The target is UPF0237 protein HMPREF9129_1571 from Bacillota.

Target sequence: MKAILTIIGKDFTGIVYRTSELLVKYNINILDINQTIMDDKFTAMMMVDLTNANTTFTEVVEGFDKLGEEIGVYIKIQNEDIFNKMHRI

Starting antibody Fv, numbered sequentially along each chain: VH: QVQLVQSGAEVKKPGASVKVSCKASGYTFTDLNISWVRQAPGQGIEWMGWINPNNGNTNYAQKVQGRVTMTTDRSTSTAYMDLRSLRSDDTAVYYCARDLPPGRIRIEKDPDMDVWGQGTTVTVSS VL: DVVMTQSPLSLPVTLGQPASISCRSSQSLVYIFGIILLNWFQQRPGQSPRRLIYKVSNRSSGVPDRFSGSGSGTDFTLKISRVEAEDVGFYYCMQNIQAPYTFGGGTKVEIK

Predicted starting complex, target first:
């Protein structure tokens, strides 16, 4: 199962560190990264693979949502199929 | 099926220019950068720069900055490398290779310098 | 600029025996999310370079499993478990974490 992890915010060193911890915790593999700086914000879209994840997708979504709230940045993870429908590509 | 096909060998005198072409097929030309590298006889590999066919952005190695121009023609899926004010130490085999733009990472089916052209020998002699 | 240092420069090996090539970078090649941008290339006599290994340890399509890569942020190794006659040529490590992209000086593998 593939998903899109979207991250937007400042303090990119902290974002990268905290996001990496959670990916390792859930045993989620990164497949593709598109990263840039937009104005003064770090932005990344990452394709991730949950085939070997050690928990449910619902708990993964909740974990990343909670992390986003905790560090004050936009973090969302969406099923690849839902993402593609929303963005028409 | 992905191919990069380069133009033929060139013999030039010092002070002249050379323009090497690199025609891409088998993938979407504007999705990836084209890097140019060279290899002098009996020497290692030296990166010269890249061009992004989607937006025309370039990045040139300092050693060739000011003497090199990289361009593309999207209608023919062809990249060009123009090296001016040639010197004898520009004698080399010149290669094109495709790679990912900066900030882009792909784990599966990674295209970073995965396909190279066959090489173009440029000889600079008086 | 990131300096890539390979050793040895020349590596004569006996057919069927292992070979090992070392590459060291002057700075860490660790990019975001722990991704390490170190690649290995093979250049057979008279041919263009061919990518063998990307991101330290991933074999390119069609590369035999006798080739393997390993390493950490600045120290990397390419191994050939059993050298075959077709493995003769030059081997280069390369970093693409930042421009200018740089290659190691090369290692010539020969059958002795």
């Amino acid at each position: 199962m593939k998903a899109i992890l979207t991250i937007i915010g400042k303090d990119f060193t902290g974002i990268v560190y905290r996001t990496s911890e959670l990916l390792v915790k859930y045993n989620i593999n990164i497949l593709d990264i598109n990263q840039t700086i937009m104005d003064d914000k770090f932005t990344a879209m990452m394709m991730v693979d949950l085939t070997n994840a050690n928990t449910t997708f619902t708990e993964v979504v909740e974990g990343f949502d909670k992390l986003g709230e905790e560090i004050g940045v936009y973090i969302k993870i969406q099923n690849e199929d839902i993402f593609n429908k929303m963005h028409r590509i | 099926q992905v191919q990069l096909v380069q133009s033929g060998a060139e013999v030039k005198k010092p002070g002249a220019s050379v323009k090497v072409s690199c025609k891409a097929s088998g993938y979407t030309f504007t999705d990836l950068n084209i890097s140019w590298v060279r290899q002098a006889p009996g020497q290692g590999i030296e990166w010269m720069g890249w061009i992004n066919p989607n937006n025309g952005n370039t990045n040139y190695a300092q050693k060739v900055q000011g003497r090199v121009t990289m361009t593309t023609d999207r209608s023919t899926s062809t990249a060009y490398m123009d090296l001016r004010s040639l010197r004898s130490d520009d004698t080399a085999v010149y290669y094109c290779a495709r790679d990912l733009p900066p900030g882009r990472i792909r784990i599966e089916k990674d295209p970073d310098m995965d396909v190279w052209g066959q090489g173009t020998t440029v000889t600079v002699s008086s | 600029d990131v300096v890539m240092t390979q050793s040895p420069l020349s590596l004569p090996v006996t057919l069927g025996q292992p070979a090992s090539i070392s590459c060291r970078s002057s700075q860490s090649l660790v990019y975001i999310f722990g991704i390490i941008l170190l690649n290995w290339f093979q250049q057979r006599p008279g041919q263009s370079p061919r990518r063998l290994i990307y991101k330290v340890s991933n074999r390119s399509s069609g590369v035999p499993d006798r080739f393997s890569g390993s390493g950490s942020g600045t120290d990397f190794t390419l191994k050939i478990s059993r050298v075959e006659a077709e493995d003769v040529g030059f081997y280069y490590c390369m970093q693409n974490i930042q421009a200018p992209y740089t290659f190691g000086g090369g290692t010539k593998v020969e059958i002795k």

Every structure and binding outcome here is a prediction from modeled complexes, not a measurement.

Problem: Heavy-chain Glu108Asn: keep or toss, binding-wise?

Solution: Toss; predicted binding worsens. Glu108, in CDR-H3, rests against target Leu31. The shorter, neutral asparagine may give up that contact, but this design has no reliable pose to confirm it.

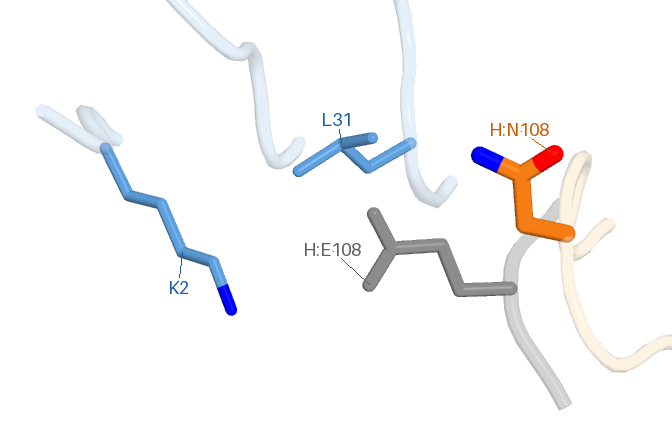
Heavy-chain Glu108Asn near target Lys2 and Leu31, with the old side chain gray, the new one orange and target residues blue. Each close-up shows one of several predicted models, with close polar atoms joined by dashes; a bond that most other predictions lack is treated as absent in the text.

Problem: Might the light-chain Ile35Leu design be expected to bind the target more poorly?

Solution: Yes, poorer binding is expected. Ile35, in CDR-L1, only grazes target Ile33, and the leucine design cannot be placed with confidence. So faint a contact does not explain the loss.

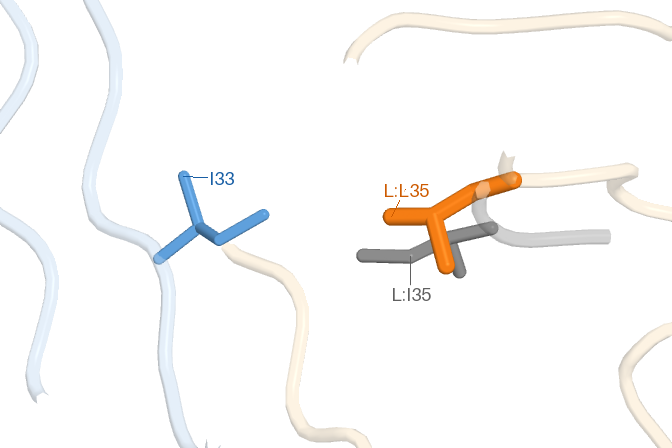
Light-chain Ile35Leu beside target Ile33.

Problem: Does heavy-chain Arg104Lys undermine what the running best already does well against the target?

Solution: No, it is predicted to keep pace, and the starting design stays. Arg104, in CDR-H3, packs against target Asn34 and forms a salt bridge with target Asp32. Lysine keeps the packing but loses the bridge, and heavy-chain Arg106 loses its own bridge to Asp32. These charge pairs therefore seem to contribute little.

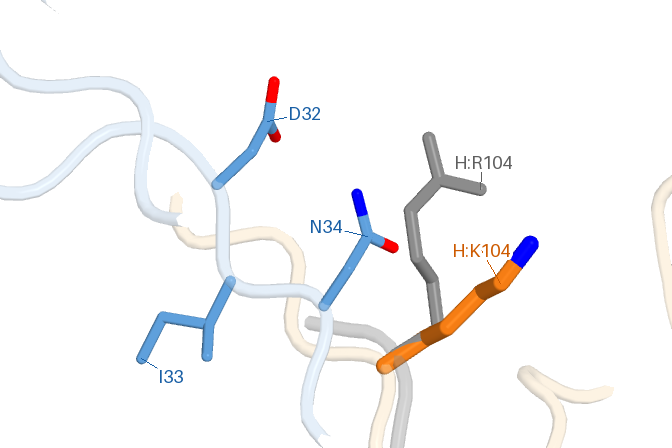
Heavy-chain Arg104Lys with target Asp32, Ile33 and Asn34.

Problem: Summarise the binding consequence of combining heavy-chain Glu108Asn with light-chain Ile32Leu and Phe33Trp.

Solution: Enhanced binding is predicted, and all three edits enter the running best. Asn108 trades target Leu31 for packing and hydrogen bonds with target Asp32, an acid that should suit an amide better than a glutamate. In CDR-L1, Leu32 keeps target Val16 and exchanges Gln35 for Phe12. The larger Trp33 retains phenylalanine's contacts with target Val16, Thr19, Ile30 and Met46, adding Ile33 and a hydrogen bond to Gln35.

CDR-H3 also slides along the target strand: heavy-chain Arg104 leaves Asn34, and heavy-chain Ile107 loses its backbone bond to Leu31. No single edit can take the credit, though Glu108Asn, unfavorable alone, evidently depends on its context.

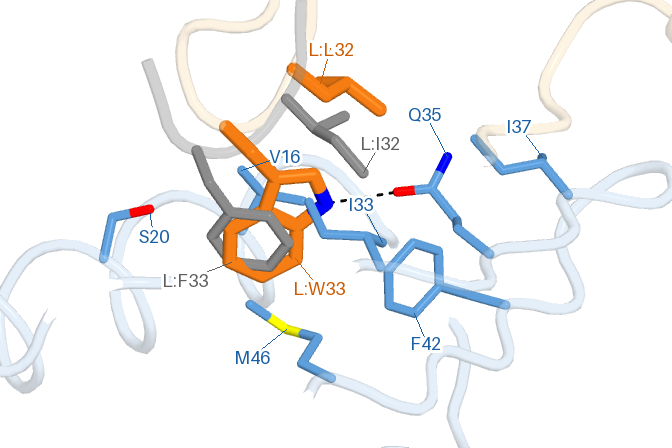
Light-chain Phe33Trp and Ile32Leu among target residues including Val16, Ile33, Gln35 and Met46.

Problem: Heavy-chain Gly103His, Ile105Val and Asn108Gly together: keep or toss?

Solution: Toss; predicted binding worsens sharply. In the running best, the Gly103 backbone bonds to target Gln35 and Ile37, Ile105 packs against target Ile33 and Gln35, and Asn108 holds target Asp32. No dependable pose emerges. Crowding at 103, reduced packing at 105 or the missing amide at 108 could each contribute.

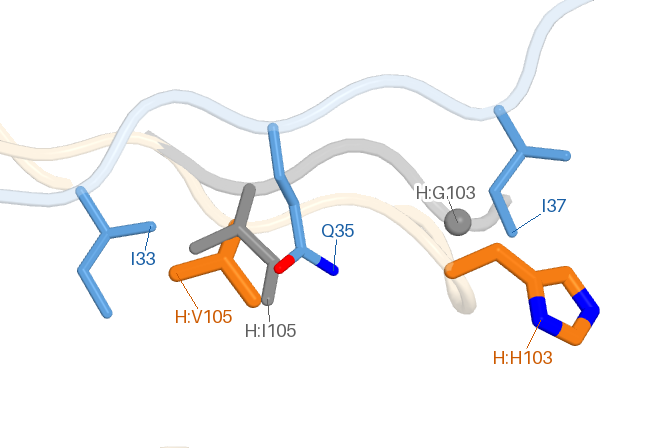
Heavy-chain Ile105Val and Gly103His with target Ile33, Gln35 and Ile37.

Problem: Might heavy-chain Ile105Gln be expected to weaken binding?

Solution: Yes, weaker binding is expected. Ile105 pairs its backbone with target Gln35 while its side chain covers that residue and target Ile33. The new pose is uncertain, but polar glutamine is plausibly a poorer partner for the hydrophobic Ile33.

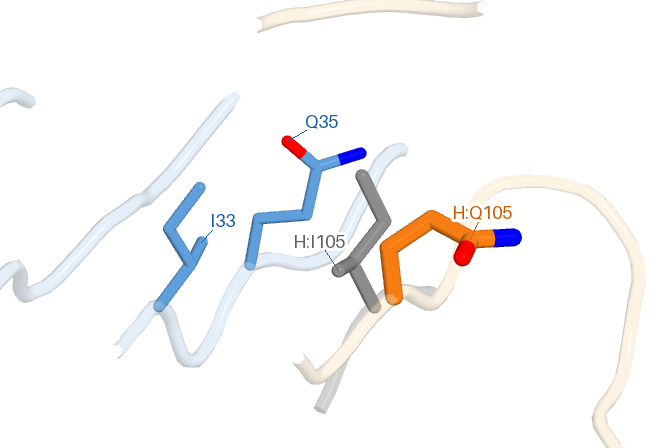
Heavy-chain Ile105Gln beside target Ile33 and Gln35.

Problem: Does heavy-chain Arg104His undermine the running best's hold on the target?

Solution: No, it is predicted to strengthen it greatly, and His104 is carried forward. Arg104 by now packs only against target Thr36. Histidine keeps that contact, adds target Ile37 and hydrogen-bonds to the Ile37 backbone. A compact polar ring seems to fit this stretch better than a long, charged side chain.

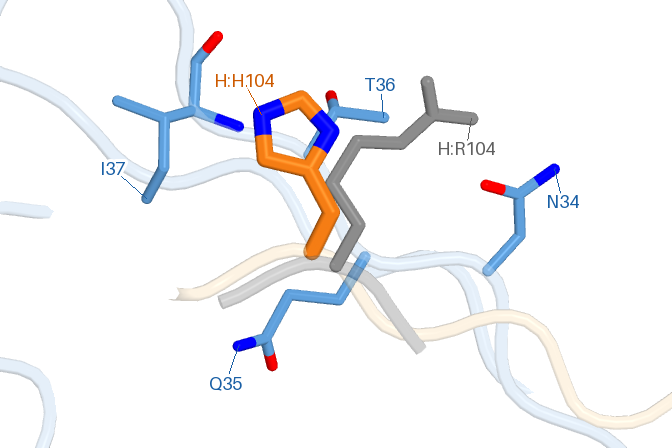
Heavy-chain Arg104His along target Asn34, Gln35, Thr36 and Ile37.

Problem: Summarise the binding consequence of heavy-chain Arg106Pro.

Solution: Greatly reduced binding is predicted. Arg106 lies against target Asn34, between two residues that pair with the target backbone. The proline design has no trustworthy pose; its rigid ring may distort the extended shape that this pairing needs.

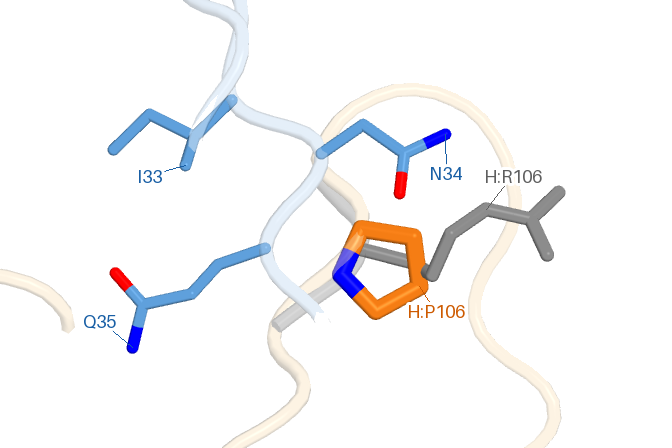
Heavy-chain Arg106Pro, laid onto the earlier design's pose, near target Ile33, Asn34 and Gln35.

Problem: Heavy-chain Gly103Val with light-chain Leu32Ser and Ile35Leu: keep or toss?

Solution: Toss; computed binding falls steeply, and the complex cannot be modeled confidently. Valine adds bulk where the glycine backbone bonds to target Gln35. Serine removes the hydrophobic side chain covering target Phe12 and Val16. Ile35Leu, near target Ile33, was already unfavorable alone. Their shares of the loss cannot be separated.

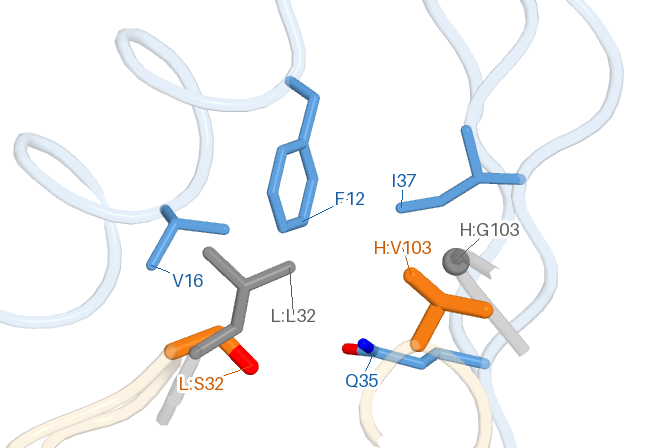
Light-chain Leu32Ser and heavy-chain Gly103Val with target Phe12, Val16, Gln35 and Ile37.

Problem: Might a design with heavy-chain Gly103Ala and Ile105Pro plus light-chain Leu32Ile be expected to bind more poorly?

Solution: Yes, far poorer binding is expected, with no convincing pose. Proline lacks the amide hydrogen used in backbone pairing, so it may break position 105's link to target Gln35. Alanine may also disturb the Gly103 bond to Gln35, and isoleucine may fit target Phe12 and Val16 less well. None is isolated here.

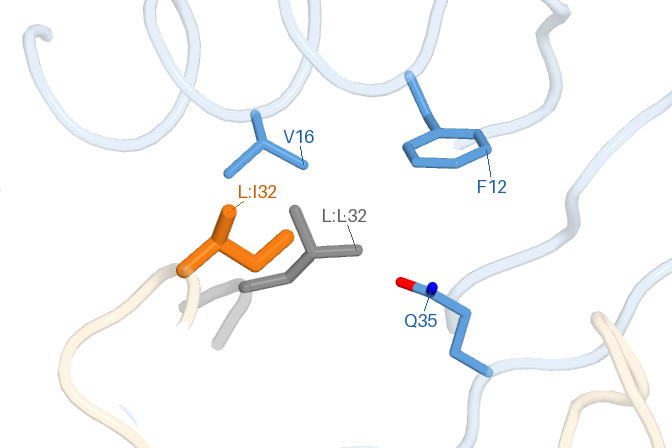
Light-chain Leu32Ile, laid onto the earlier design's pose, near target Phe12, Val16 and Gln35.

Problem: Does heavy-chain Gly103Asn undermine what the running best does well?

Solution: Yes, severely, according to the prediction. Asparagine keeps the backbone bond to target Gln35 and even adds packing against target Ile37, while light-chain Trp33 loses target Ile7. These changes hardly account for so large a drop. The loop may need glycine's small size or backbone freedom, which would fit every replacement tried here.

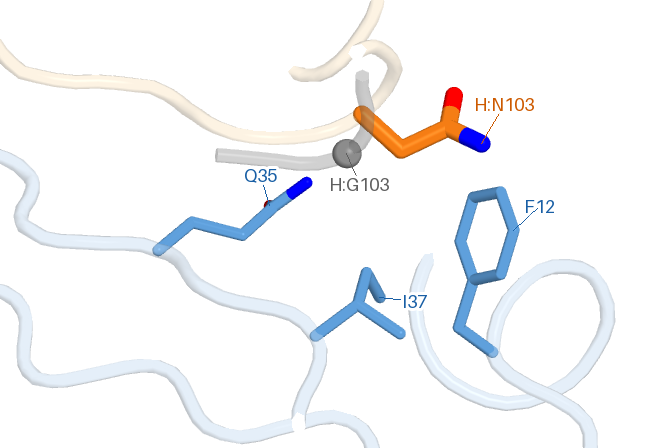
Heavy-chain Gly103Asn with target Phe12, Gln35 and Ile37.

Problem: Summarise the binding consequence of heavy-chain Ile107Leu.

Solution: Enhanced binding is predicted, and Leu107 joins the running best. Both residues pack against target Asp32 and Ile33 and pair with the Ile33 backbone. The difference appears next door, where heavy-chain Asn108 gains a hydrogen bond to the backbone of target Leu31. Moving the side-chain branch outward may let the loop settle more favorably.

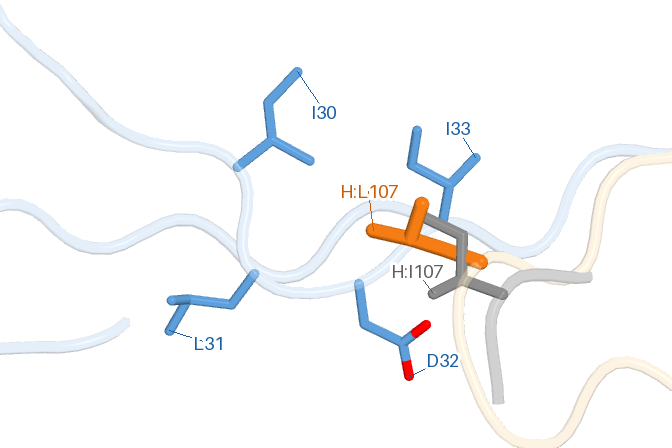
Heavy-chain Ile107Leu along target Ile30, Leu31, Asp32 and Ile33.

Problem: Heavy-chain His104Tyr: keep or toss, binding-wise?

Solution: Toss; modeled binding worsens. Histidine touches target Thr36 and Ile37, whereas tyrosine reaches only Thr36. An aromatic ring alone is apparently not enough, and the larger one may be unable to nestle beside Ile37.

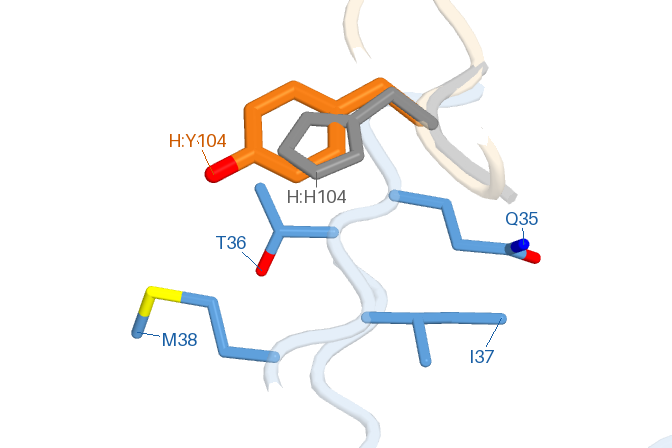
Heavy-chain His104Tyr near target Gln35, Thr36, Ile37 and Met38.

Problem: Might heavy-chain His104Arg be expected to bind the target more poorly?

Solution: Yes, much poorer binding is expected. Arginine keeps target Thr36 but gives up Ile37, and light-chain Trp33 exchanges target Ile7 for Phe42. This mirrors the earlier gain from histidine and supports the idea that reaching Ile37 matters.

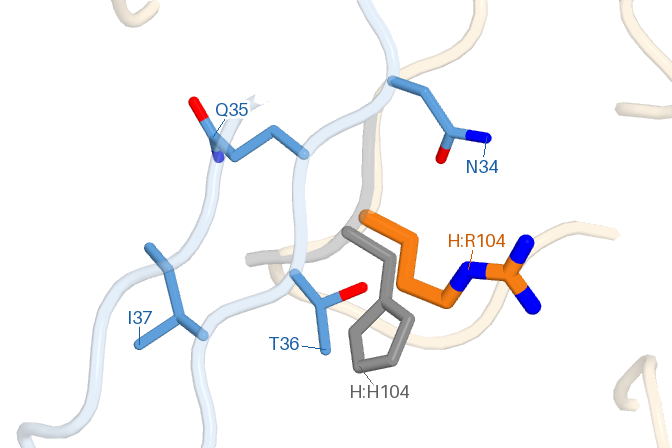
Heavy-chain His104Arg with target Asn34, Gln35, Thr36 and Ile37.

Problem: Do heavy-chain Gly103Ile, His104Arg and Leu107Phe together undermine the running best?

Solution: Yes, predicted binding suffers heavily, and the pose is unresolved. The edits replace the glycine bonded to target Gln35, the histidine on target Thr36 and Ile37, and the leucine on target Asp32 and Ile33. His104Arg is very costly alone, so this design says little about phenylalanine at 107.

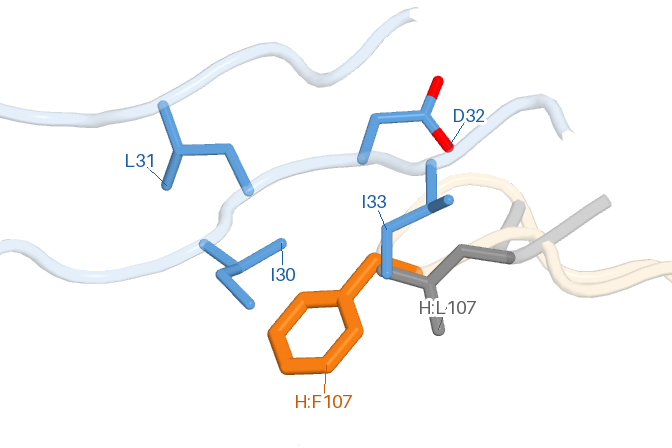
Heavy-chain Leu107Phe beside target Ile30, Leu31, Asp32 and Ile33.

Problem: Summarise the binding consequence of heavy-chain Leu107Gln.

Solution: Reduced binding is predicted. Glutamine keeps its packing and backbone pairing with target Ile33 and adds a hydrogen bond to that backbone. However, it stops packing against target Asp32, and heavy-chain Asn108 loses its bond to target Leu31. The extra polar contact apparently cannot replace leucine's fit.

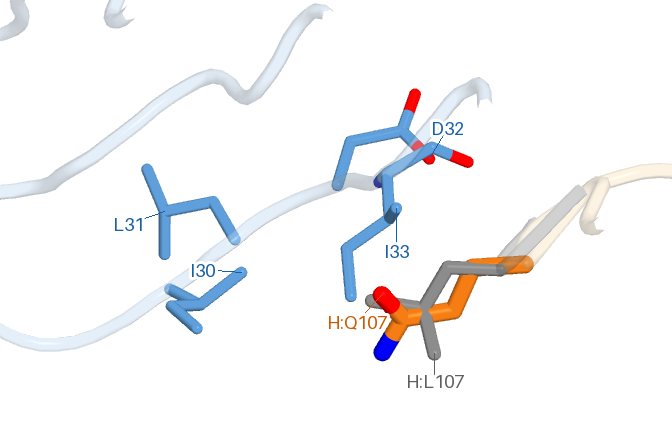
Heavy-chain Leu107Gln along target Ile30, Leu31, Asp32 and Ile33.

The best design overall carries heavy-chain Arg104His, Ile107Leu and Glu108Asn with light-chain Ile32Leu and Phe33Trp. It is predicted to bind far better than the starting design, with moderate confidence in the modeled interface.

Final sequence: VH: QVQLVQSGAEVKKPGASVKVSCKASGYTFTDLNISWVRQAPGQGIEWMGWINPNNGNTNYAQKVQGRVTMTTDRSTSTAYMDLRSLRSDDTAVYYCARDLPPGHIRLNKDPDMDVWGQGTTVTVSS VL: DVVMTQSPLSLPVTLGQPASISCRSSQSLVYLWGIILLNWFQQRPGQSPRRLIYKVSNRSSGVPDRFSGSGSGTDFTLKISRVEAEDVGFYYCMQNIQAPYTFGGGTKVEIK

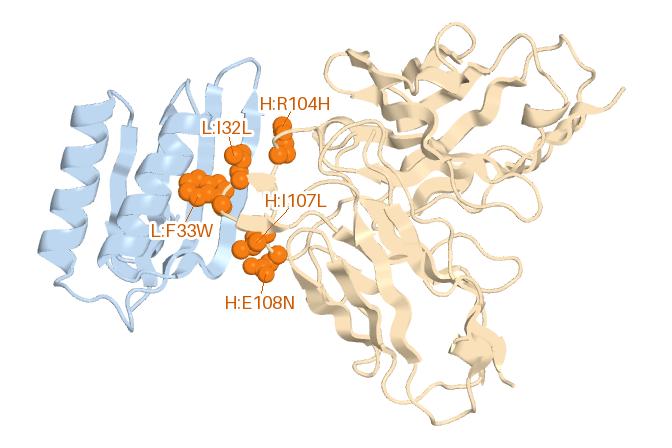
The whole final complex, with the target pale blue, the binder pale orange and side chains that differ from the start as orange spheres.

The predictions favor a CDR-H3 that runs along the target strand from Leu31 to Ile37, pairing with the backbone at Ile33 and Gln35. In the heavy chain, they favor glycine at 103, a compact histidine at 104 against target Thr36 and Ile37, and hydrophobic Ile105 and Leu107 against target Ile33. Asn108 supplies hydrogen bonds to target Leu31 and Asp32, though it is favored only alongside the light-chain edits. Those place Leu32 on target Phe12 and Val16, and the broad ring of Trp33 across target Ile7, Val16, Thr19, Ile33 and Met46, with a hydrogen bond to Gln35.

The predictions disfavor replacing heavy-chain Gly103, putting arginine or tyrosine at 104, placing glutamine at 105 or 107, and introducing proline into the paired stretch. Light-chain Ile35 is best left alone. Backbone pairing and closely fitting side chains appear to matter more to this target than salt bridges.